The target is a DNA-binding NtrC family response regulator from Aurantimonas.

Target sequence: MSSMLVEASVDFSGRSILIIEDEALIAMEMQEAIEAAGGTVIGPAPSVREAMALIDAGHAIDAAILDIRLSDGISIEVAQRLKSSGVPLIFVTGYDGWHMPGDLEDVPVHRKPNDPENVVRVLFDTWRRVRE

Starting binder sequence: SDDDDEEERRRRRRRILNAARRHIRRIEEADDDEEDERVLEEAAEIVDEIEDDEELREFARRVAEILMRVVEEQRRRRAAAQ

This is the structural model for those sequences.
């Protein structure tokens, strides 16, 4: 039987999701989708600097969505920080033909434009997989 | 119920965001001051039509401000290219 016909409902109740995105409408779309799934949004952070400040503030971050390019740089260092802390993450980014560092090779990368509900479903599946 | 009201509010927010996505495509594809003005007018109309929920109206206003910034950036880019 095909598992594609039966999907678990996305449910982030009690979970805090960090959004790192410098395009304001995209950030609002992702926040709305996370909140519709019962989650709480940390950020959105529009820059590497603000993302690092949120991480340093000691928030309990259950999962993260990151754009690779931000207004003040590349989010690779943020992603490495999150992954080393055991935080599941995905990238959602524009057209980009370069490869991730080895320690991020297993992080899902999804291209923009992307439907926010699909992004949140991919994050939920990633989060569940890591915690198993 | 409170759950039904919240769900309806989320649906209305999604509709506003979906319209904004279409508006941004129009701004970027047309590259034309007259089309930009039509988009901004439509966004203002969405804000004005929300009379029953101040939080939702403020949400729509924030979206309209984003569209204004997109138009301003397109105009700056156009002027620099000339």

Every structure and every effect on binding described here is a computed prediction, not a measurement.

## Step 1: Arg13Lys

Arg13Lys leaves predicted binding essentially unchanged. Arg13, in the binder's first helix, rests against target Glu32 and forms a salt bridge with it. Lysine, also long and positively charged, does the same, which probably explains the tie. The starting design remains the incumbent, the best design so far.

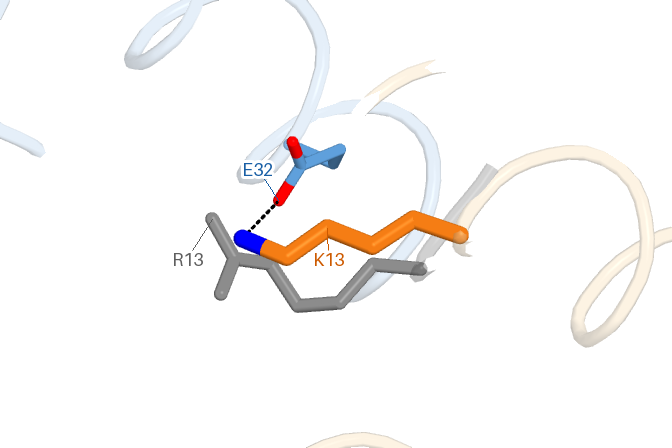
Arg13Lys beside target Glu32, with the old side chain in gray, the new one in orange and the target in blue. Dashes in these pictures mark polar contacts in a single prediction; the text counts only contacts that most of the models share.

## Step 2: Ala20Gly

With Ala20Gly, predicted binding is improved. Ala20, in helix 1, sits against target Leu25, whereas glycine hardly reaches it. Meanwhile binder Val63, in helix 3, gains a contact with that leucine. Removing a methyl group may let Leu25 settle closer to helix 3, outweighing glycine's usual cost to helix stability. This variant becomes the incumbent.

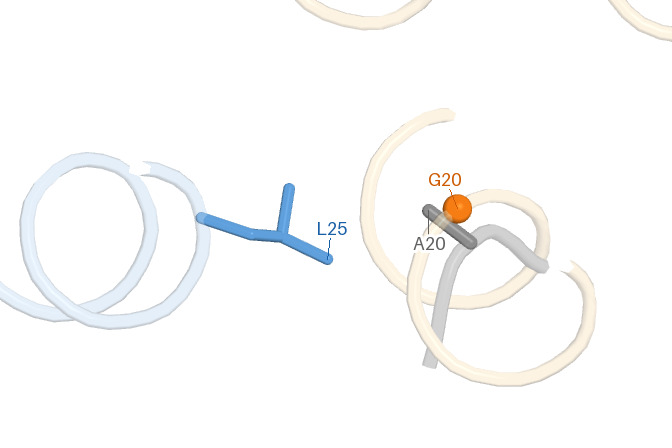
Ala20Gly beside target Leu25.

## Step 3: Phe59Tyr

Phe59Tyr greatly reduces predicted binding. Phe59, in helix 3, lies against target Met28, but the variant cannot be placed reliably on the target. Tyrosine adds only a hydroxyl, which may be costly to bury in a nonpolar contact. Phe59 stays.

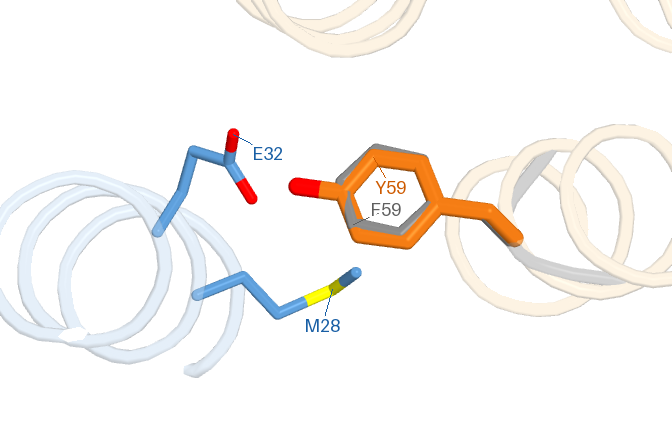
Phe59Tyr overlaid on the incumbent's pose, with target Met28 and Glu32.

## Step 4: Ile66Met

Predicted binding is sharply reduced by Ile66Met. From helix 3, Ile66 covers a hydrophobic patch made of target Ala24, Leu25 and Met28; with methionine, no dependable complex emerges. Both side chains are nonpolar, so isoleucine's branched, less flexible shape is probably what suits the patch. The swap is discarded.

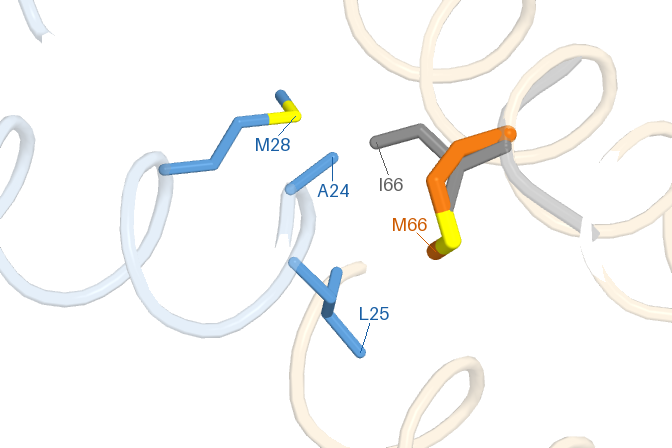
Ile66Met overlaid on the incumbent's pose, with target Ala24, Leu25 and Met28.

## Step 5: Arg62Phe

After Arg62Phe, predicted binding is much reduced. Arg62, in helix 3, leans on target Met28, while the variant's position is uncertain. Arginine can offer a flexible hydrocarbon stretch for packing while keeping its charged tip in water, something a rigid ring may be unable to copy. The incumbent stands.

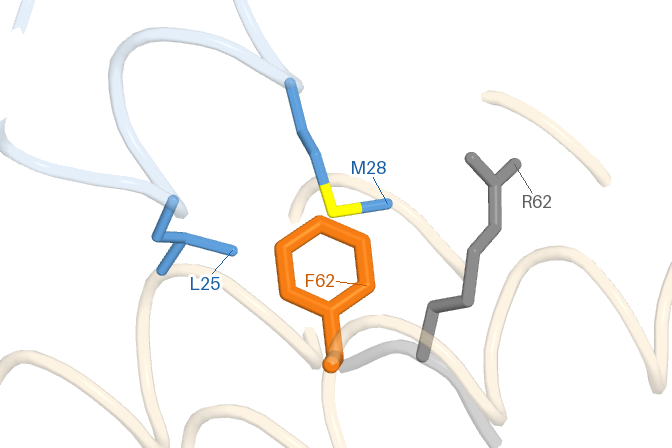
Arg62Phe overlaid on the incumbent's pose, with target Leu25 and Met28.

## Step 6: Arg14Met

Arg14Met brings a large reduction in predicted binding. Arg14, in helix 1, only grazes target Glu117, and methionine instead brushes target Glu32. Such faint contacts do not explain so large an effect, although losing a positive charge near these glutamates could contribute. Arg14 is retained.

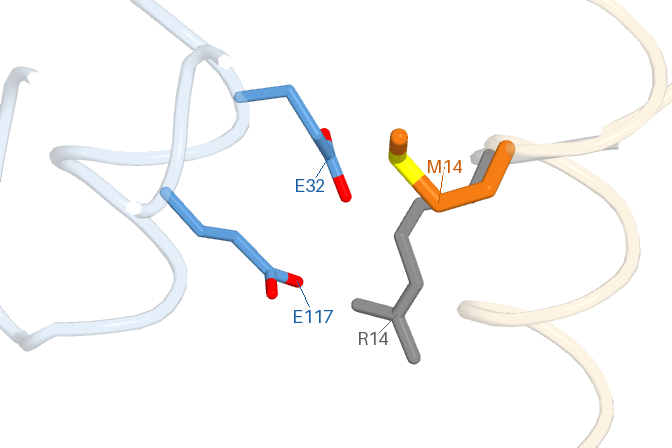
Arg14Met with target Glu32 and Glu117.

## Step 7: Arg13Lys

Arg13Lys, now made alongside Gly20, again leaves predicted binding about the same. Lysine reproduces both arginine's packing and its salt bridge with target Glu32, so the two seem interchangeable in this background too. The incumbent keeps Arg13.

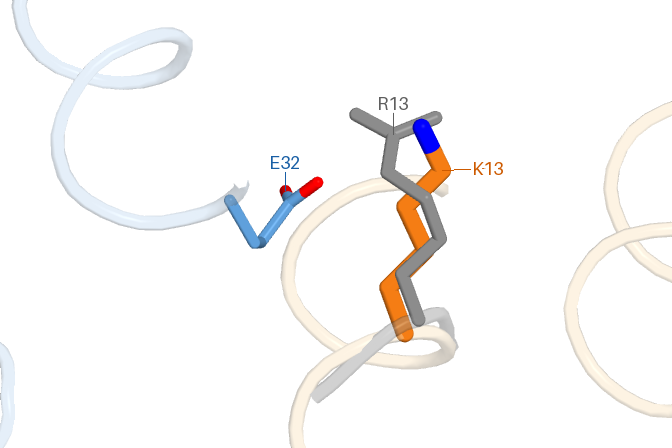
Arg13Lys next to target Glu32.

## Step 8: Leu17Tyr

With Leu17Tyr, predicted binding is greatly reduced. Leu17, in helix 1, nestles among target Met28, Glu29 and Glu32, and the tyrosine variant finds no convincing placement. The site may be closely matched to leucine's size and nonpolar character, leaving little room for a long ring with a polar tip. Leu17 stays.

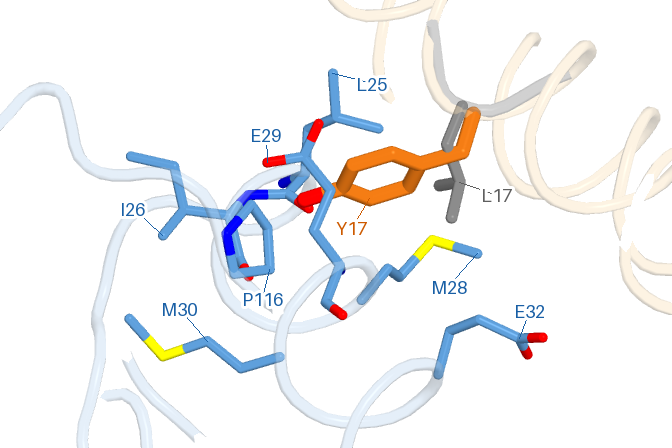
Leu17Tyr overlaid on the incumbent's pose, with target residues including Met28, Glu29 and Glu32.

## Step 9: Arg13Trp

Arg13Trp reduces predicted binding by a wide margin. The packing and salt bridge with target Glu32 disappear, and the binder adopts a different pose, with tryptophan against target Pro113. Since lysine is tolerated here, the original arrangement probably favors a slender, positive side chain. The swap is not kept.

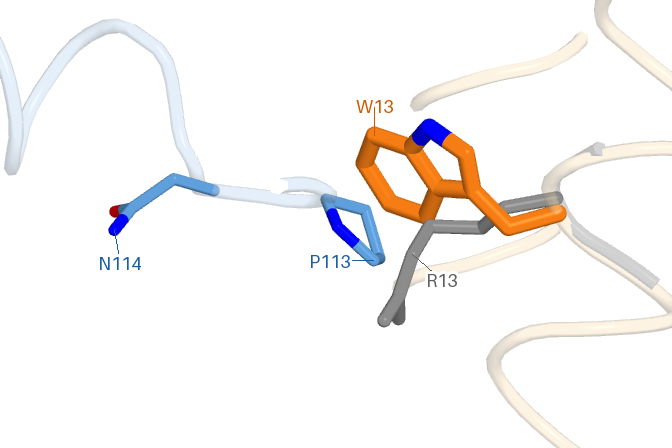
Arg13Trp with target Pro113 and Asn114, the incumbent overlaid on the variant's new pose.

## Step 10: Arg10His

Predicted binding is improved by Arg10His. Arg10, in helix 1, contacts only target Ala36. Histidine keeps that contact, also lies against target Glu32 and Glu35, and forms a hydrogen bond with Glu32. Its compact polar ring seems to fit this stretch of target helix better, even though arginine's charge might look the natural match for glutamates. The new incumbent carries His10 and Gly20.

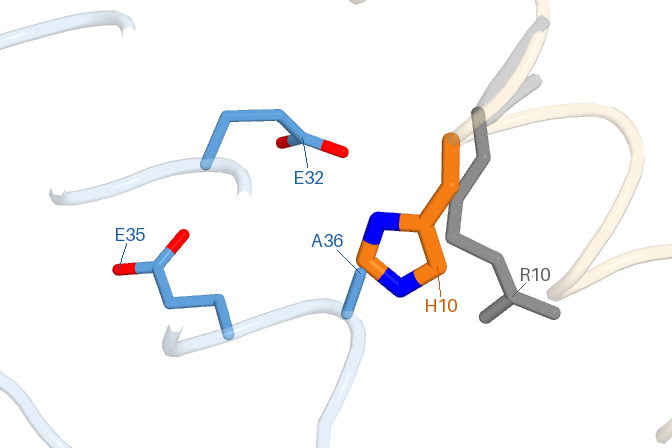
Arg10His with target Glu32, Glu35 and Ala36.

## Step 11: Ile24Pro

Ile24Pro leaves predicted binding severely reduced. Ile24, in helix 1, makes a hydrophobic contact with target Leu25; the variant has no reliable bound structure. Proline lacks the backbone NH that helical hydrogen bonding needs, so it may distort the helix as well as disturb that contact. The incumbent stands.

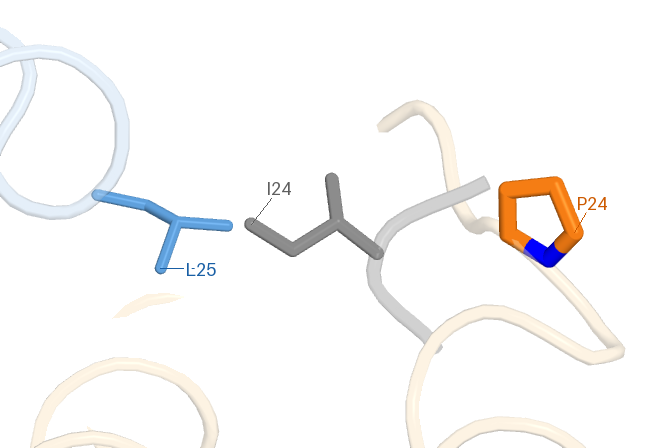
Ile24Pro overlaid on the incumbent's pose, with target Leu25.

## Step 12: Arg14Ala

With Arg14Ala, predicted binding is sharply reduced. In the present incumbent, Arg14 forms a salt bridge with target Glu117, which it earlier only grazed. Alanine cannot supply that pairing, and the variant's placement is uncertain. As methionine also fares badly, the charge probably matters more than length alone. Arg14 stays.

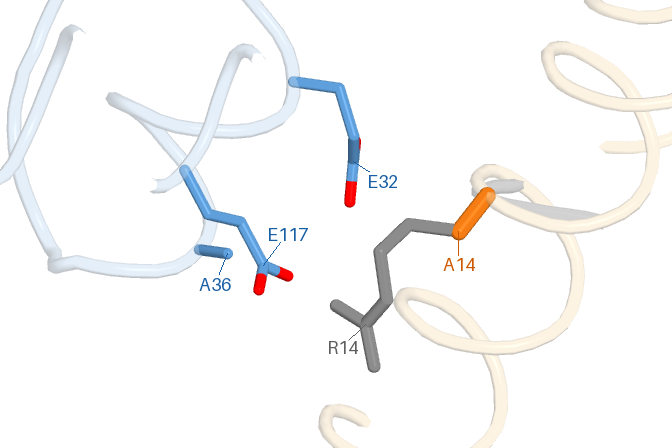
Arg14Ala overlaid on the incumbent's pose, with target Glu32, Ala36 and Glu117.

## Step 13: Leu17Arg

Leu17Arg greatly reduces predicted binding. Leucine's neighbors, target Glu29 and Glu32, might seem to invite a positive charge, yet no trustworthy pose results. Leucine probably uses the hydrocarbon parts of those glutamates, together with target Met28, as a snug nonpolar seat that suits a long, charged residue poorly. The swap is dropped.

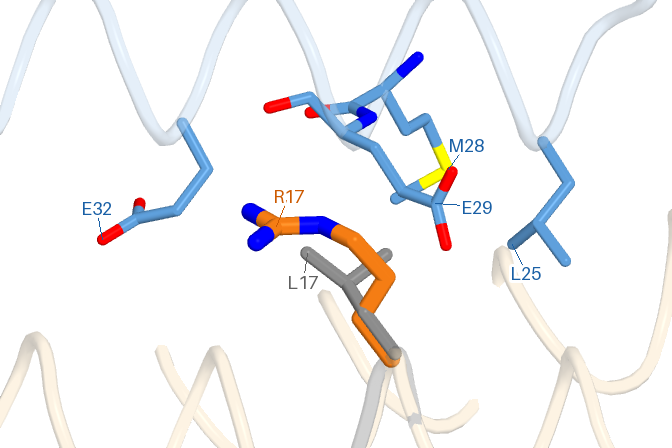
Leu17Arg overlaid on the incumbent's pose, with target Leu25, Met28, Glu29 and Glu32.

## Step 14: Val63Glu

Predicted binding is heavily reduced by Val63Glu. Val63 touches target Leu25 and Met28, whereas the variant cannot be positioned with confidence. Glutamate would bring a negative charge onto a hydrophobic patch already bordered by acidic residues, a likely reason for the loss. Val63 is retained.

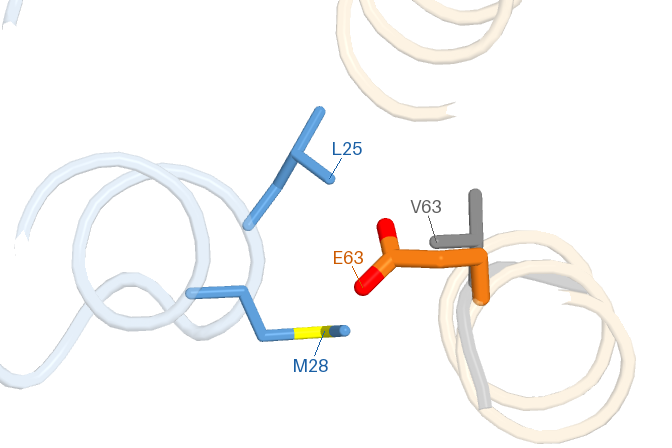
Val63Glu overlaid on the incumbent's pose, with target Leu25 and Met28.

## Step 15: Arg21Gln

Arg21Gln reduces predicted binding, though less drastically than the previous swap. Arg21, in helix 1, forms a salt bridge with target Glu29. Glutamine hydrogen-bonds to that glutamate and rests against both it and target Leu25. These neutral contacts apparently do not make up for the lost charge pair, and the incumbent keeps Arg21.

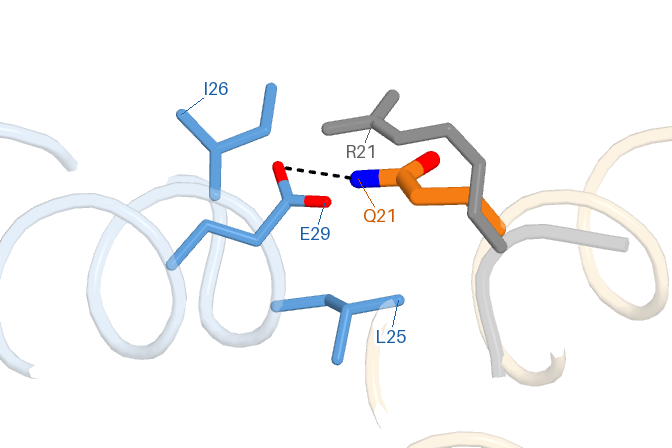
Arg21Gln with target Leu25, Ile26 and Glu29.

## Step 16: Arg62Tyr

After Arg62Tyr, predicted binding is much reduced. Where Arg62 lies against target Met28, the tyrosine variant gives no dependable arrangement to inspect. It fares like phenylalanine despite its hydroxyl, suggesting that the ring, the loss of positive charge or both are responsible. Arg62 stays.

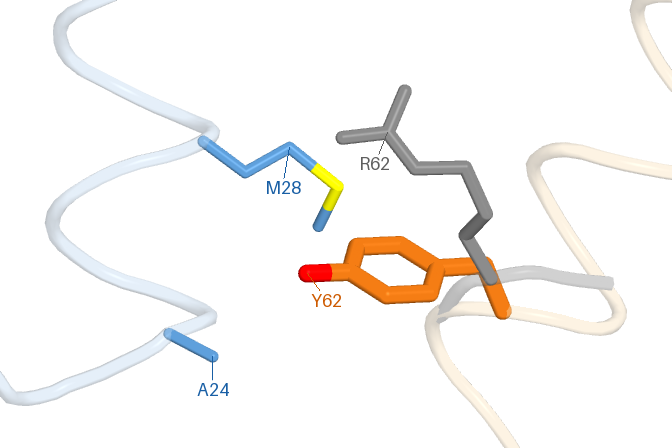
Arg62Tyr with target Ala24 and Met28.

## Step 17: Leu17Ala

Leu17Ala causes a large reduction in predicted binding. The variant's pose is uncertain, but alanine is probably too short to fill leucine's place among target Met28, Glu29 and Glu32. With tyrosine and arginine also disfavored, the position appears to need both a particular size and a nonpolar surface. The incumbent stands.

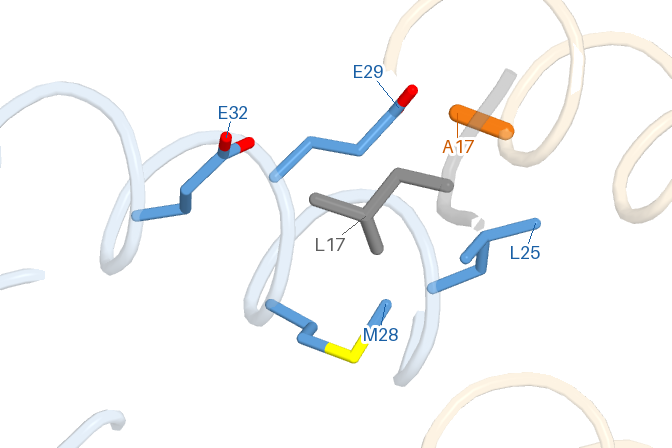
Leu17Ala with target Leu25, Met28, Glu29 and Glu32.

## The resulting design

The best design overall carries Arg10His and Ala20Gly, and its predicted binding is greatly improved over the start, with a confidently modelled interface.

Final binder sequence: SDDDDEEERHRRRRRILNAGRRHIRRIEEADDDEEDERVLEEAAEIVDEIEDDEELREFARRVAEILMRVVEEQRRRRAAAQ

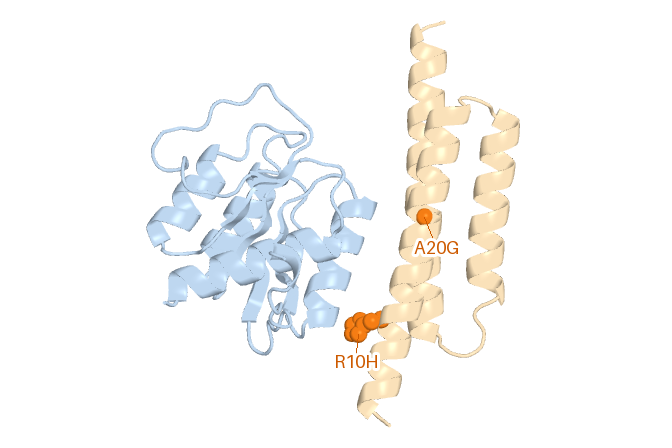
The whole final complex, with the target in pale blue, the binder in pale orange and the changes from the start, Arg10His and Ala20Gly, as orange spheres.

## What this target wants from a binder

The predictions favor close nonpolar packing over target Ala24, Leu25 and Met28. Binder Leu17 and Ile24 supply it from helix 1, and Phe59, Val63 and Ile66 from helix 3, with Arg62 also lying against Met28. Shape seems to matter along with hydrophobicity: leucine is preferred at 17, phenylalanine over tyrosine at 59, and isoleucine over methionine at 66. Glycine is favored over alanine at 20, perhaps because it makes room for target Leu25.

Around that patch, the predictions favor partners for the target's glutamates. Binder Arg14 pairs with target Glu117, and binder Arg21 with target Glu29. Histidine at binder position 10 hydrogen-bonds to target Glu32 and covers Glu35 and Ala36. Binder position 13 accepts arginine or lysine in the backgrounds tested, although in the final design Arg13 touches Glu32 without its earlier salt bridge.

The binder changes to avoid, according to the predictions, are charged residues at 17 or 63, a much smaller or bulkier residue at 17, aromatic rings at 13 or 62, neutral replacements at 14 or 21, and proline within the helix at 24.